Scientist: The target is a mobile element protein from Pseudomonadota: MDNATLIGIDLGKHTFHLHGQDSKGKAVFRKKLSRKQLIEFFSIFHACTIVMEACAGLHYMARKLATFGHMVNLISPQFVRPFVK

The starting nanobody, numbered sequentially, is: QVQLVESGGGLVQAGDSLRLACAASGIISEDYHIGWFRQAPGKEREYIARIRASKGIPYYADSVKGRYTISRDNAKNTAYLQMNSLKPEDTANYYCAAILLSPMDSETESSIYWGQGTQVTVSS

Folding the sequences together gives this model.
Amino acid sequence: MDNATLIGIDLGKHTFHLHGQDSKGKAVFRKKLSRKQLIEFFSIFHACTIVMEACAGLHYMARKLATFGHMVNLISPQFVRPFVK
Amino acid sequence: QVQLVESGGGLVQAGDSLRLACAASGIISEDYHIGWFRQAPGKEREYIARIRASKGIPYYADSVKGRYTISRDNAKNTAYLQMNSLKPEDTANYYCAAILLSPMDSETESSIYWGQGTQVTVSS
Repeated sequence: MDNATLIGIDLGKHTFHLHGQDSKGKAVFRKKLSRKQLIEFFSIFHACTIVMEACAGLHYMARKLATFGHMVNLISPQFVRPFVK
Repeated sequence: QVQLVESGGGLVQAGDSLRLACAASGIISEDYHIGWFRQAPGKEREYIARIRASKGIPYYADSVKGRYTISRDNAKNTAYLQMNSLKPEDTANYYCAAILLSPMDSETESSIYWGQGTQVTVSS
């Protein structure tokens, strides 16, 4: 859904799970993407806030997504659980 | 079936301008995103710009900011890339891509559709 303003990302080694919500916190889309698909998606998708867990090796991804105009927040894994079922 | 066709490529000289078009067919969505990418010989595909069709809001890579302008004509389902002050370094195959998002039931559909590309060659 293209009115998403906040996207939570559950980070696996090979697969990313996206949970998009609007400004009111309503869930508006879910996607499962590979690493390549994630970069391609966010290079084209409108600027939004991305929240993902602060894990080893993810700083490059956060910087890459920020180059596409997104606000990327890395948070402790213990706080990511509410975005991911 | 969604198809994207790029056009407008060609051979130009440094300093020239060129306008590329990305014509989309089979689009039934009122809101979609169009991006432009390029790939120079021996290099990986590079993001250039995007536009959200419903809002007309563009975003540009730093490498082309100030020289390229992306726009759209929703009546024709066409996005344009105006390239000014071209340099030999801009020589590449130029591709457009589109994201079509449906409500929550789109997780199983392809999210990104790619064109076949149009060549731009800038001589010194």

Colleague: All structures and binding outcomes here are computed predictions, not measurements.

Scientist: What does I34->R + R50->G do to the binder?

Colleague: It is predicted to be very damaging. In CDR2, R50 hydrogen-bonds to the backbone of target S43, F45 and F68, while I34 in CDR1 only grazes target I44. The candidate has no reliable placement. Losing those bonds is a plausible cause, though the new arginine may contribute.

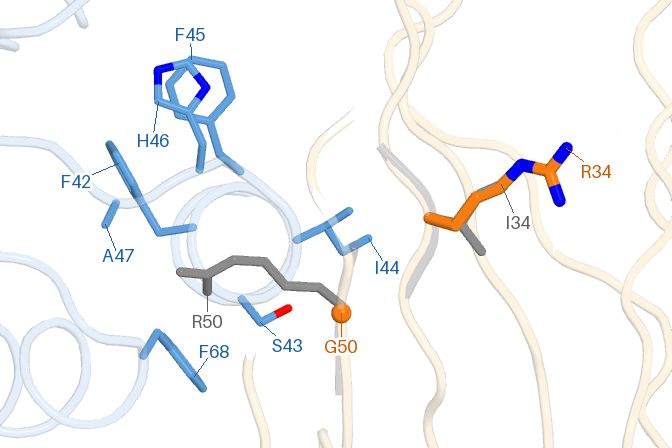
R50->G + I34->R overlaid on the earlier pose near target S43, I44, F45 and F68, with old side chains gray, new ones orange and target residues blue. Only one of the repeated predictions is pictured each time, with dashes for its possible hydrogen bonds; only those that persist from model to model count as bonds in the text.

Scientist: What about R52->N, in CDR2?

Colleague: That is expected to reduce affinity. R52 lies against target D2 and H46 and hydrogen-bonds to the D2 backbone. Asparagine only brushes them, probably because it is too short.

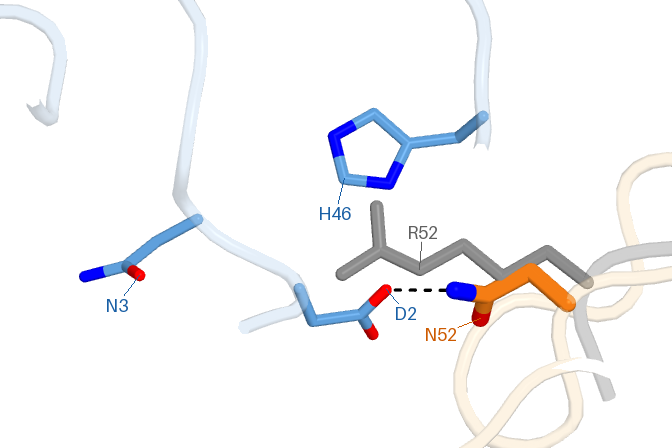
R52->N beside target D2, N3 and H46.

Scientist: And L101->V + S106->E, in CDR3?

Colleague: The pair is predicted to be tolerated, without gain, so it is not kept. L101 touches target F41 and F45, whereas valine touches F29 and F41, perhaps a fair hydrophobic exchange. Position 106 goes from no stable contact to skimming target R30.

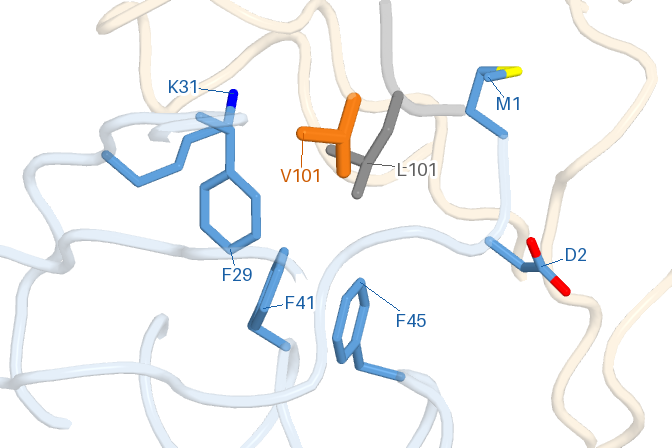
L101->V among target F29, F41 and F45.

Scientist: How does S111->N fare?

Colleague: Predicted binding is about the same. This CDR3 serine hydrogen-bonds to target K31, which asparagine hardly contacts, so that bond seems dispensable.

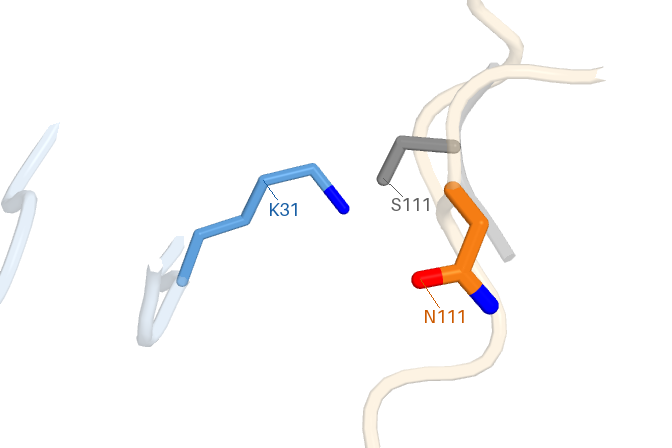
S111->N beside target K31.

Scientist: What happens with G35->V + I112->R?

Colleague: This candidate is expected to be a far weaker binder, with no dependable bound structure. In CDR3, I112 rests against target E40 and F41; in CDR1, G35 lightly touches target I44. Arginine may spoil hydrophobic packing, or valine may crowd a space that fits glycine, but the effects cannot be separated.

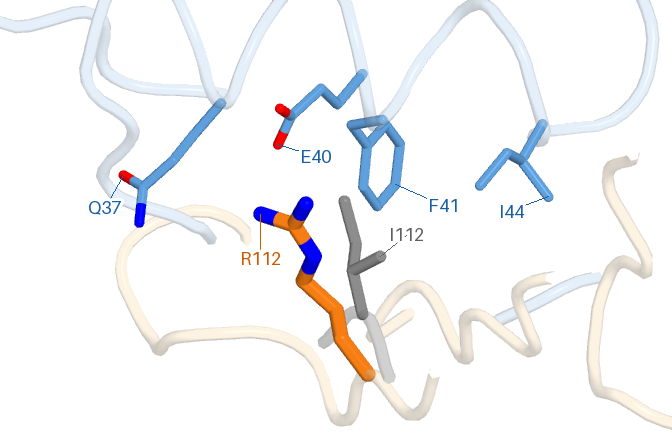
I112->R overlaid on the earlier pose near target E40, F41 and I44.

Scientist: And D31->G + R50->D?

Colleague: It is expected to hurt badly, leaving the binding position uncertain. D31 in CDR1 sits against the like-charged target D2, and glycine removes that charge. Aspartate at 50, however, cannot donate arginine's hydrogen bonds to backbone carbonyls, making it the likelier culprit.

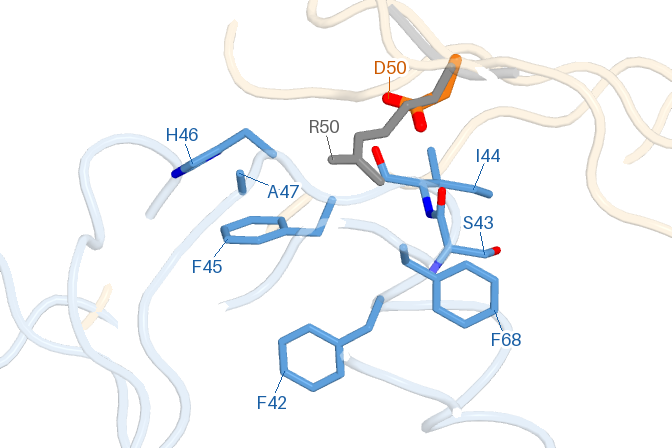
R50->D overlaid on the earlier pose near target S43, F45 and F68.

Scientist: What does R52->K do?

Colleague: It is predicted to weaken binding. Lysine keeps the contacts with target D2 and H46, including the backbone hydrogen bond, so these do not explain the loss. With asparagine also falling short, arginine's broad, flat tip may matter beyond its charge.

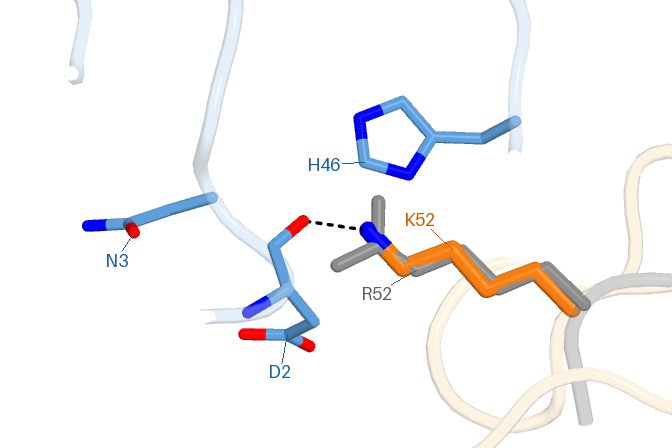
R52->K beside target D2, N3 and H46.

Scientist: How about R50->M alone?

Colleague: Affinity is expected to be sharply reduced, and no trustworthy complex emerges. Methionine could mimic arginine's nonpolar stem against target I44 and F45, but not its hydrogen bonds. This isolates R50 as important, and suggests its loss could suffice to explain the glycine and aspartate candidates.

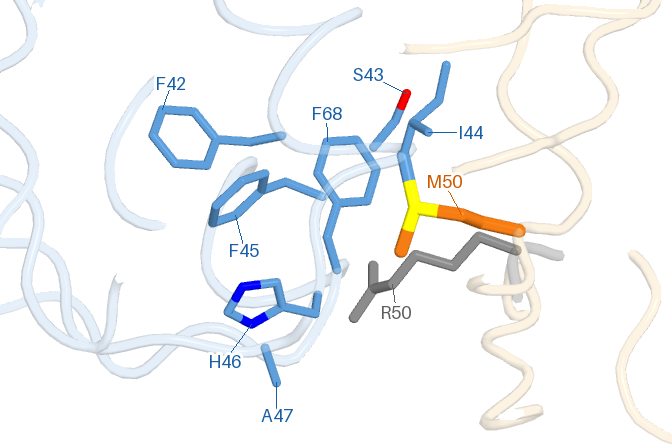
R50->M near target S43, I44, F45 and F68.

Scientist: What comes of L101->W + S106->I?

Colleague: The combination is predicted to be severely damaging, with no settled placement. L101 fits against target F41 and F45, while S106 has no lasting partner. Since valine is accepted at 101, tryptophan may be too bulky, although isoleucine could also disturb the loop.

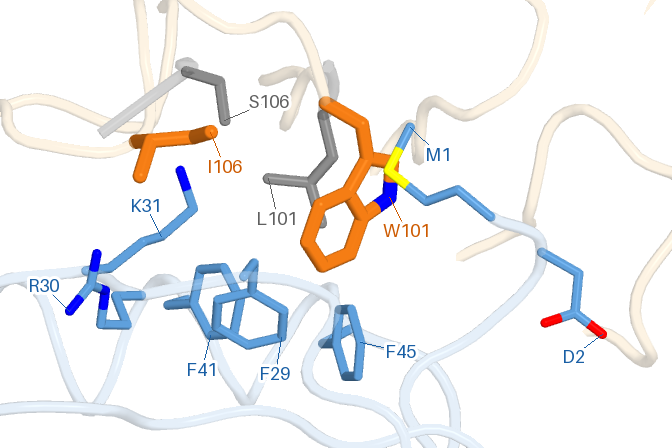
L101->W + S106->I near target F29, R30, F41 and F45.

Scientist: And E107->S, in CDR3?

Colleague: It is predicted to be tolerated. Faint contacts with target R30 and K31 give way to one with K32, and binder M104 loses target F29. None seems decisive.

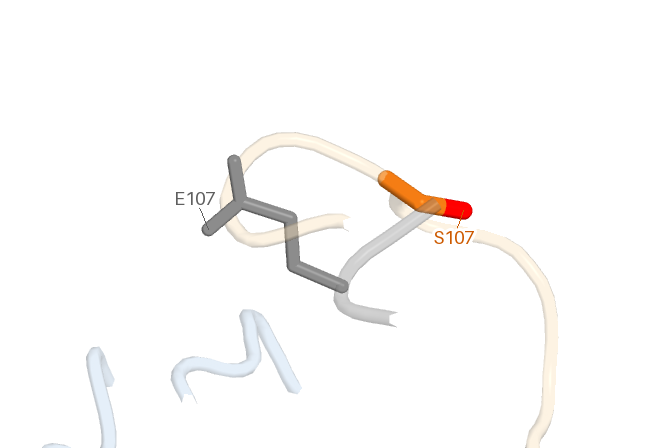
E107->S with the old binder overlaid on the new pose and no target residue close enough to draw.

Scientist: What about I34->T?

Colleague: It is expected to neither help nor hurt. Threonine grazes target I44 just as isoleucine does. Elsewhere, gains include a salt bridge from binder D105 to target K31, while binder M104 again loses target F29. New contacts need not bring a net benefit.

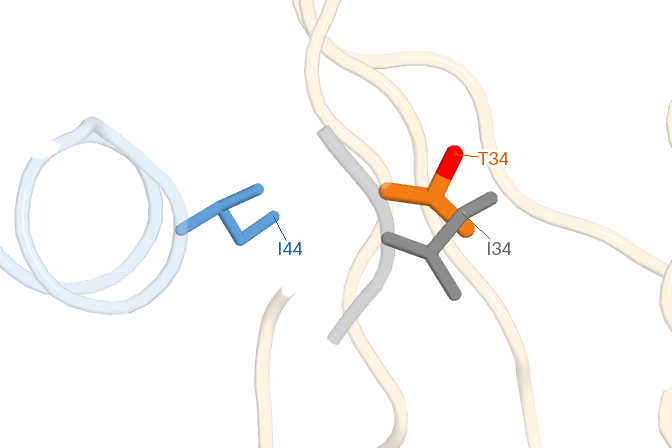
I34->T beside target I44.

Scientist: How does S102->A + S106->R compare?

Colleague: Predicted affinity hardly moves. In CDR3, position 102 trades a glancing contact with target M1 for similar ones with V28 and F29. Arginine at 106, like serine, finds no consistent partner.

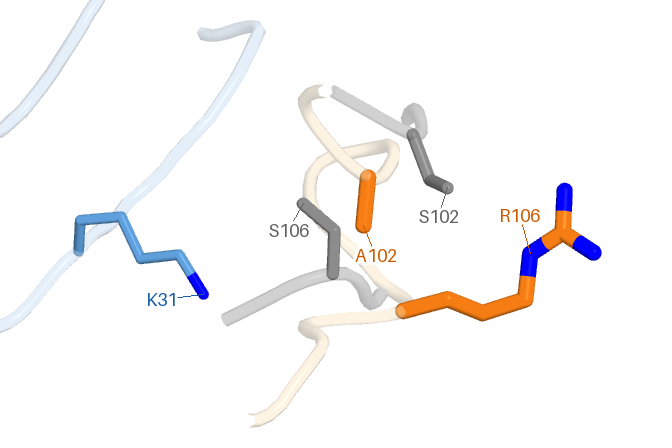
S102->A + S106->R near target K31.

Scientist: And K55->G + I99->A?

Colleague: That is predicted to weaken binding greatly, and the candidate cannot be placed reliably. K55 in CDR2 has no stable target contact, but I99 in CDR3 nestles against target F41 and I44. Alanine probably leaves a gap at this hydrophobic helix face, though glycine might also loosen CDR2.

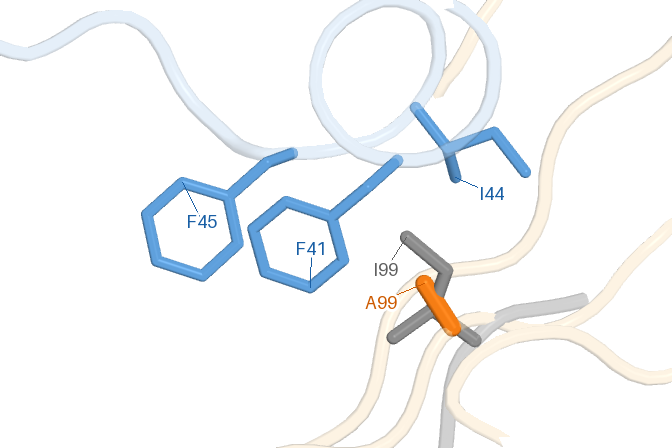
I99->A facing target F41, I44 and F45.

Scientist: What does M104->G do?

Colleague: It is predicted to be tolerated, so the starting design remains the current lead. This CDR3 methionine lies along target A27 through R30. Glycine instead forms a backbone hydrogen bond with target V28, and binder T108 forms another with target K32. Pairing with the strand may compensate for the missing side chain.

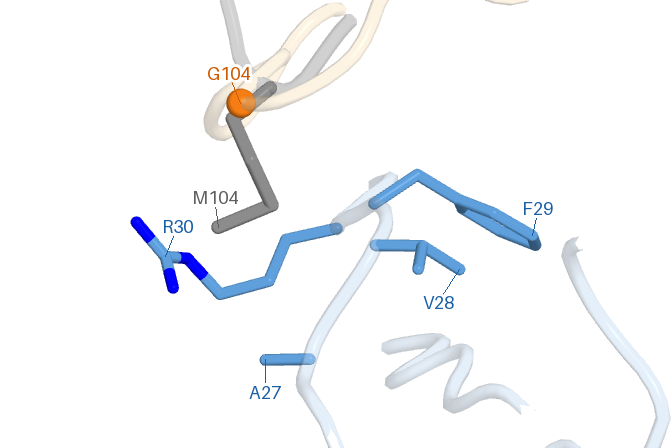
M104->G along target A27, V28, F29 and R30.

Scientist: What about I99->L + D105->F?

Colleague: This is expected to enhance affinity, and it becomes the current lead. Leucine keeps target F41 and I44 and adds F45. Also in CDR3, D105 has no steady partner, whereas phenylalanine covers target V28, F29 and R30. Nearby, binder P103 and M104 gain backbone hydrogen bonds to target K31 and R30, respectively. Fuller hydrophobic coverage may explain the gain, but neither change can be credited alone.

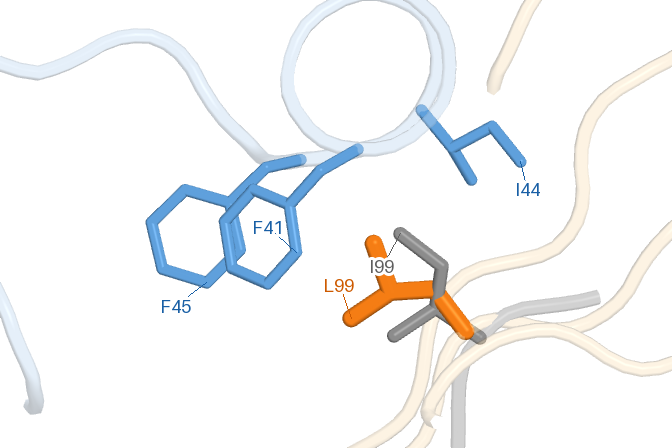
I99->L facing target F41, I44 and F45.

Scientist: How does H33->L fare on that background?

Colleague: It is expected to hurt, and is dropped. Leucine preserves this CDR1 position's packing against target I44, F45 and H46, but loses histidine's hydrogen bonds to the H46 backbone and side chain. Some CDR3 contacts shift too. The site apparently needs polar bonding as well as bulk.

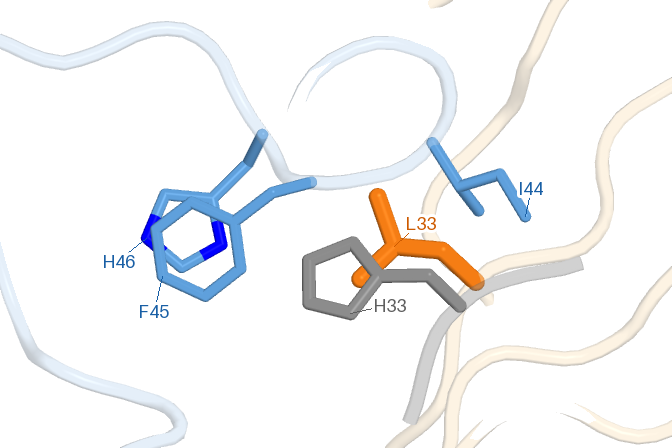
H33->L against target I44, F45 and H46.

Scientist: And D31->T?

Colleague: That is predicted to be advantageous, and is carried forward. In the current lead D31 has no persistent contact, and threonine only brushes target D2. But D2 gains a salt bridge with binder R52, a hydrogen bond with binder S54 and contact with binder L101, which leaves target F29 and F41. Removing a nearby negative charge may let D2 settle against CDR2.

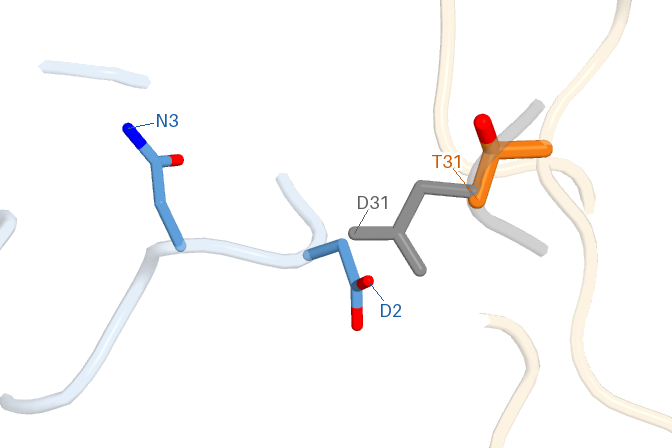
D31->T near target D2 and N3.

Scientist: What happens with S106->E + E107->S?

Colleague: Predicted binding is essentially unchanged, so the current lead stays. Position 106 swaps a backbone hydrogen bond to target K31 for contact with R30. Position 107 loses its salt bridge to target R30 and backbone bond to K32, but both it and binder F105 now pair with the R30 backbone. The loop seems to find a comparable grip.

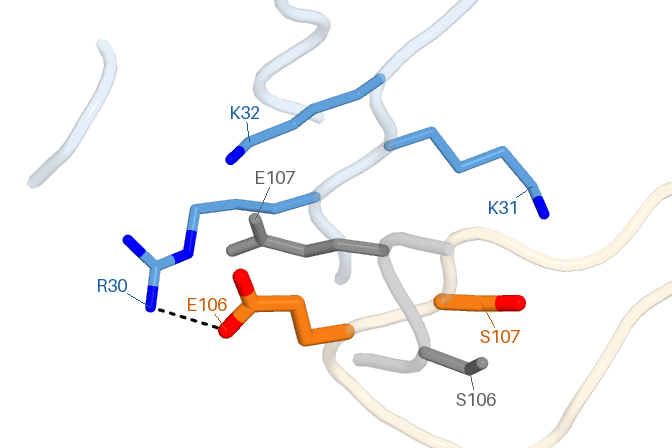
S106->E + E107->S beside target R30, K31 and K32.

Scientist: Which design is best overall?

Colleague: The one carrying D31->T + I99->L + D105->F, expected to be a much stronger binder than the start, with a confidently modelled interface: QVQLVESGGGLVQAGDSLRLACAASGIISETYHIGWFRQAPGKEREYIARIRASKGIPYYADSVKGRYTISRDNAKNTAYLQMNSLKPEDTANYYCAALLLSPMFSETESSIYWGQGTQVTVSS

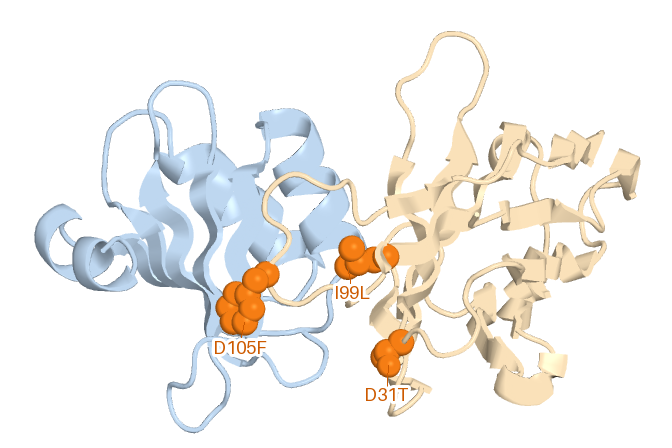
The whole final complex, with the target pale blue, the binder pale orange and side chains differing from the start as orange spheres.

Scientist: So what does this target want from a binder?

Colleague: The predictions favor hydrophobic packing bordered by specific hydrogen bonds. On the polar side, they favor arginine at 50 for the target backbone at S43, F45 and F68, histidine at 33 for target H46, and arginine at 52 for target D2, with neutral threonine nearby at 31.

For packing, they favor leucine at 99 against target F41, I44 and F45, together with phenylalanine at 105 on the target strand around V28 and F29, and a modest aliphatic residue at 101. Binder F37, Y47, Y59 and W114 also line the modelled interface, though no candidate tests them. Positions 102, 104, 107 and 111 appear more forgiving.

The predictions argue against replacing R50, R52 or H33, even with a similar charge or size. Less certainly, because these changes come in pairs, they disfavor alanine at 99, tryptophan at 101, valine at 35 and arginine at 112.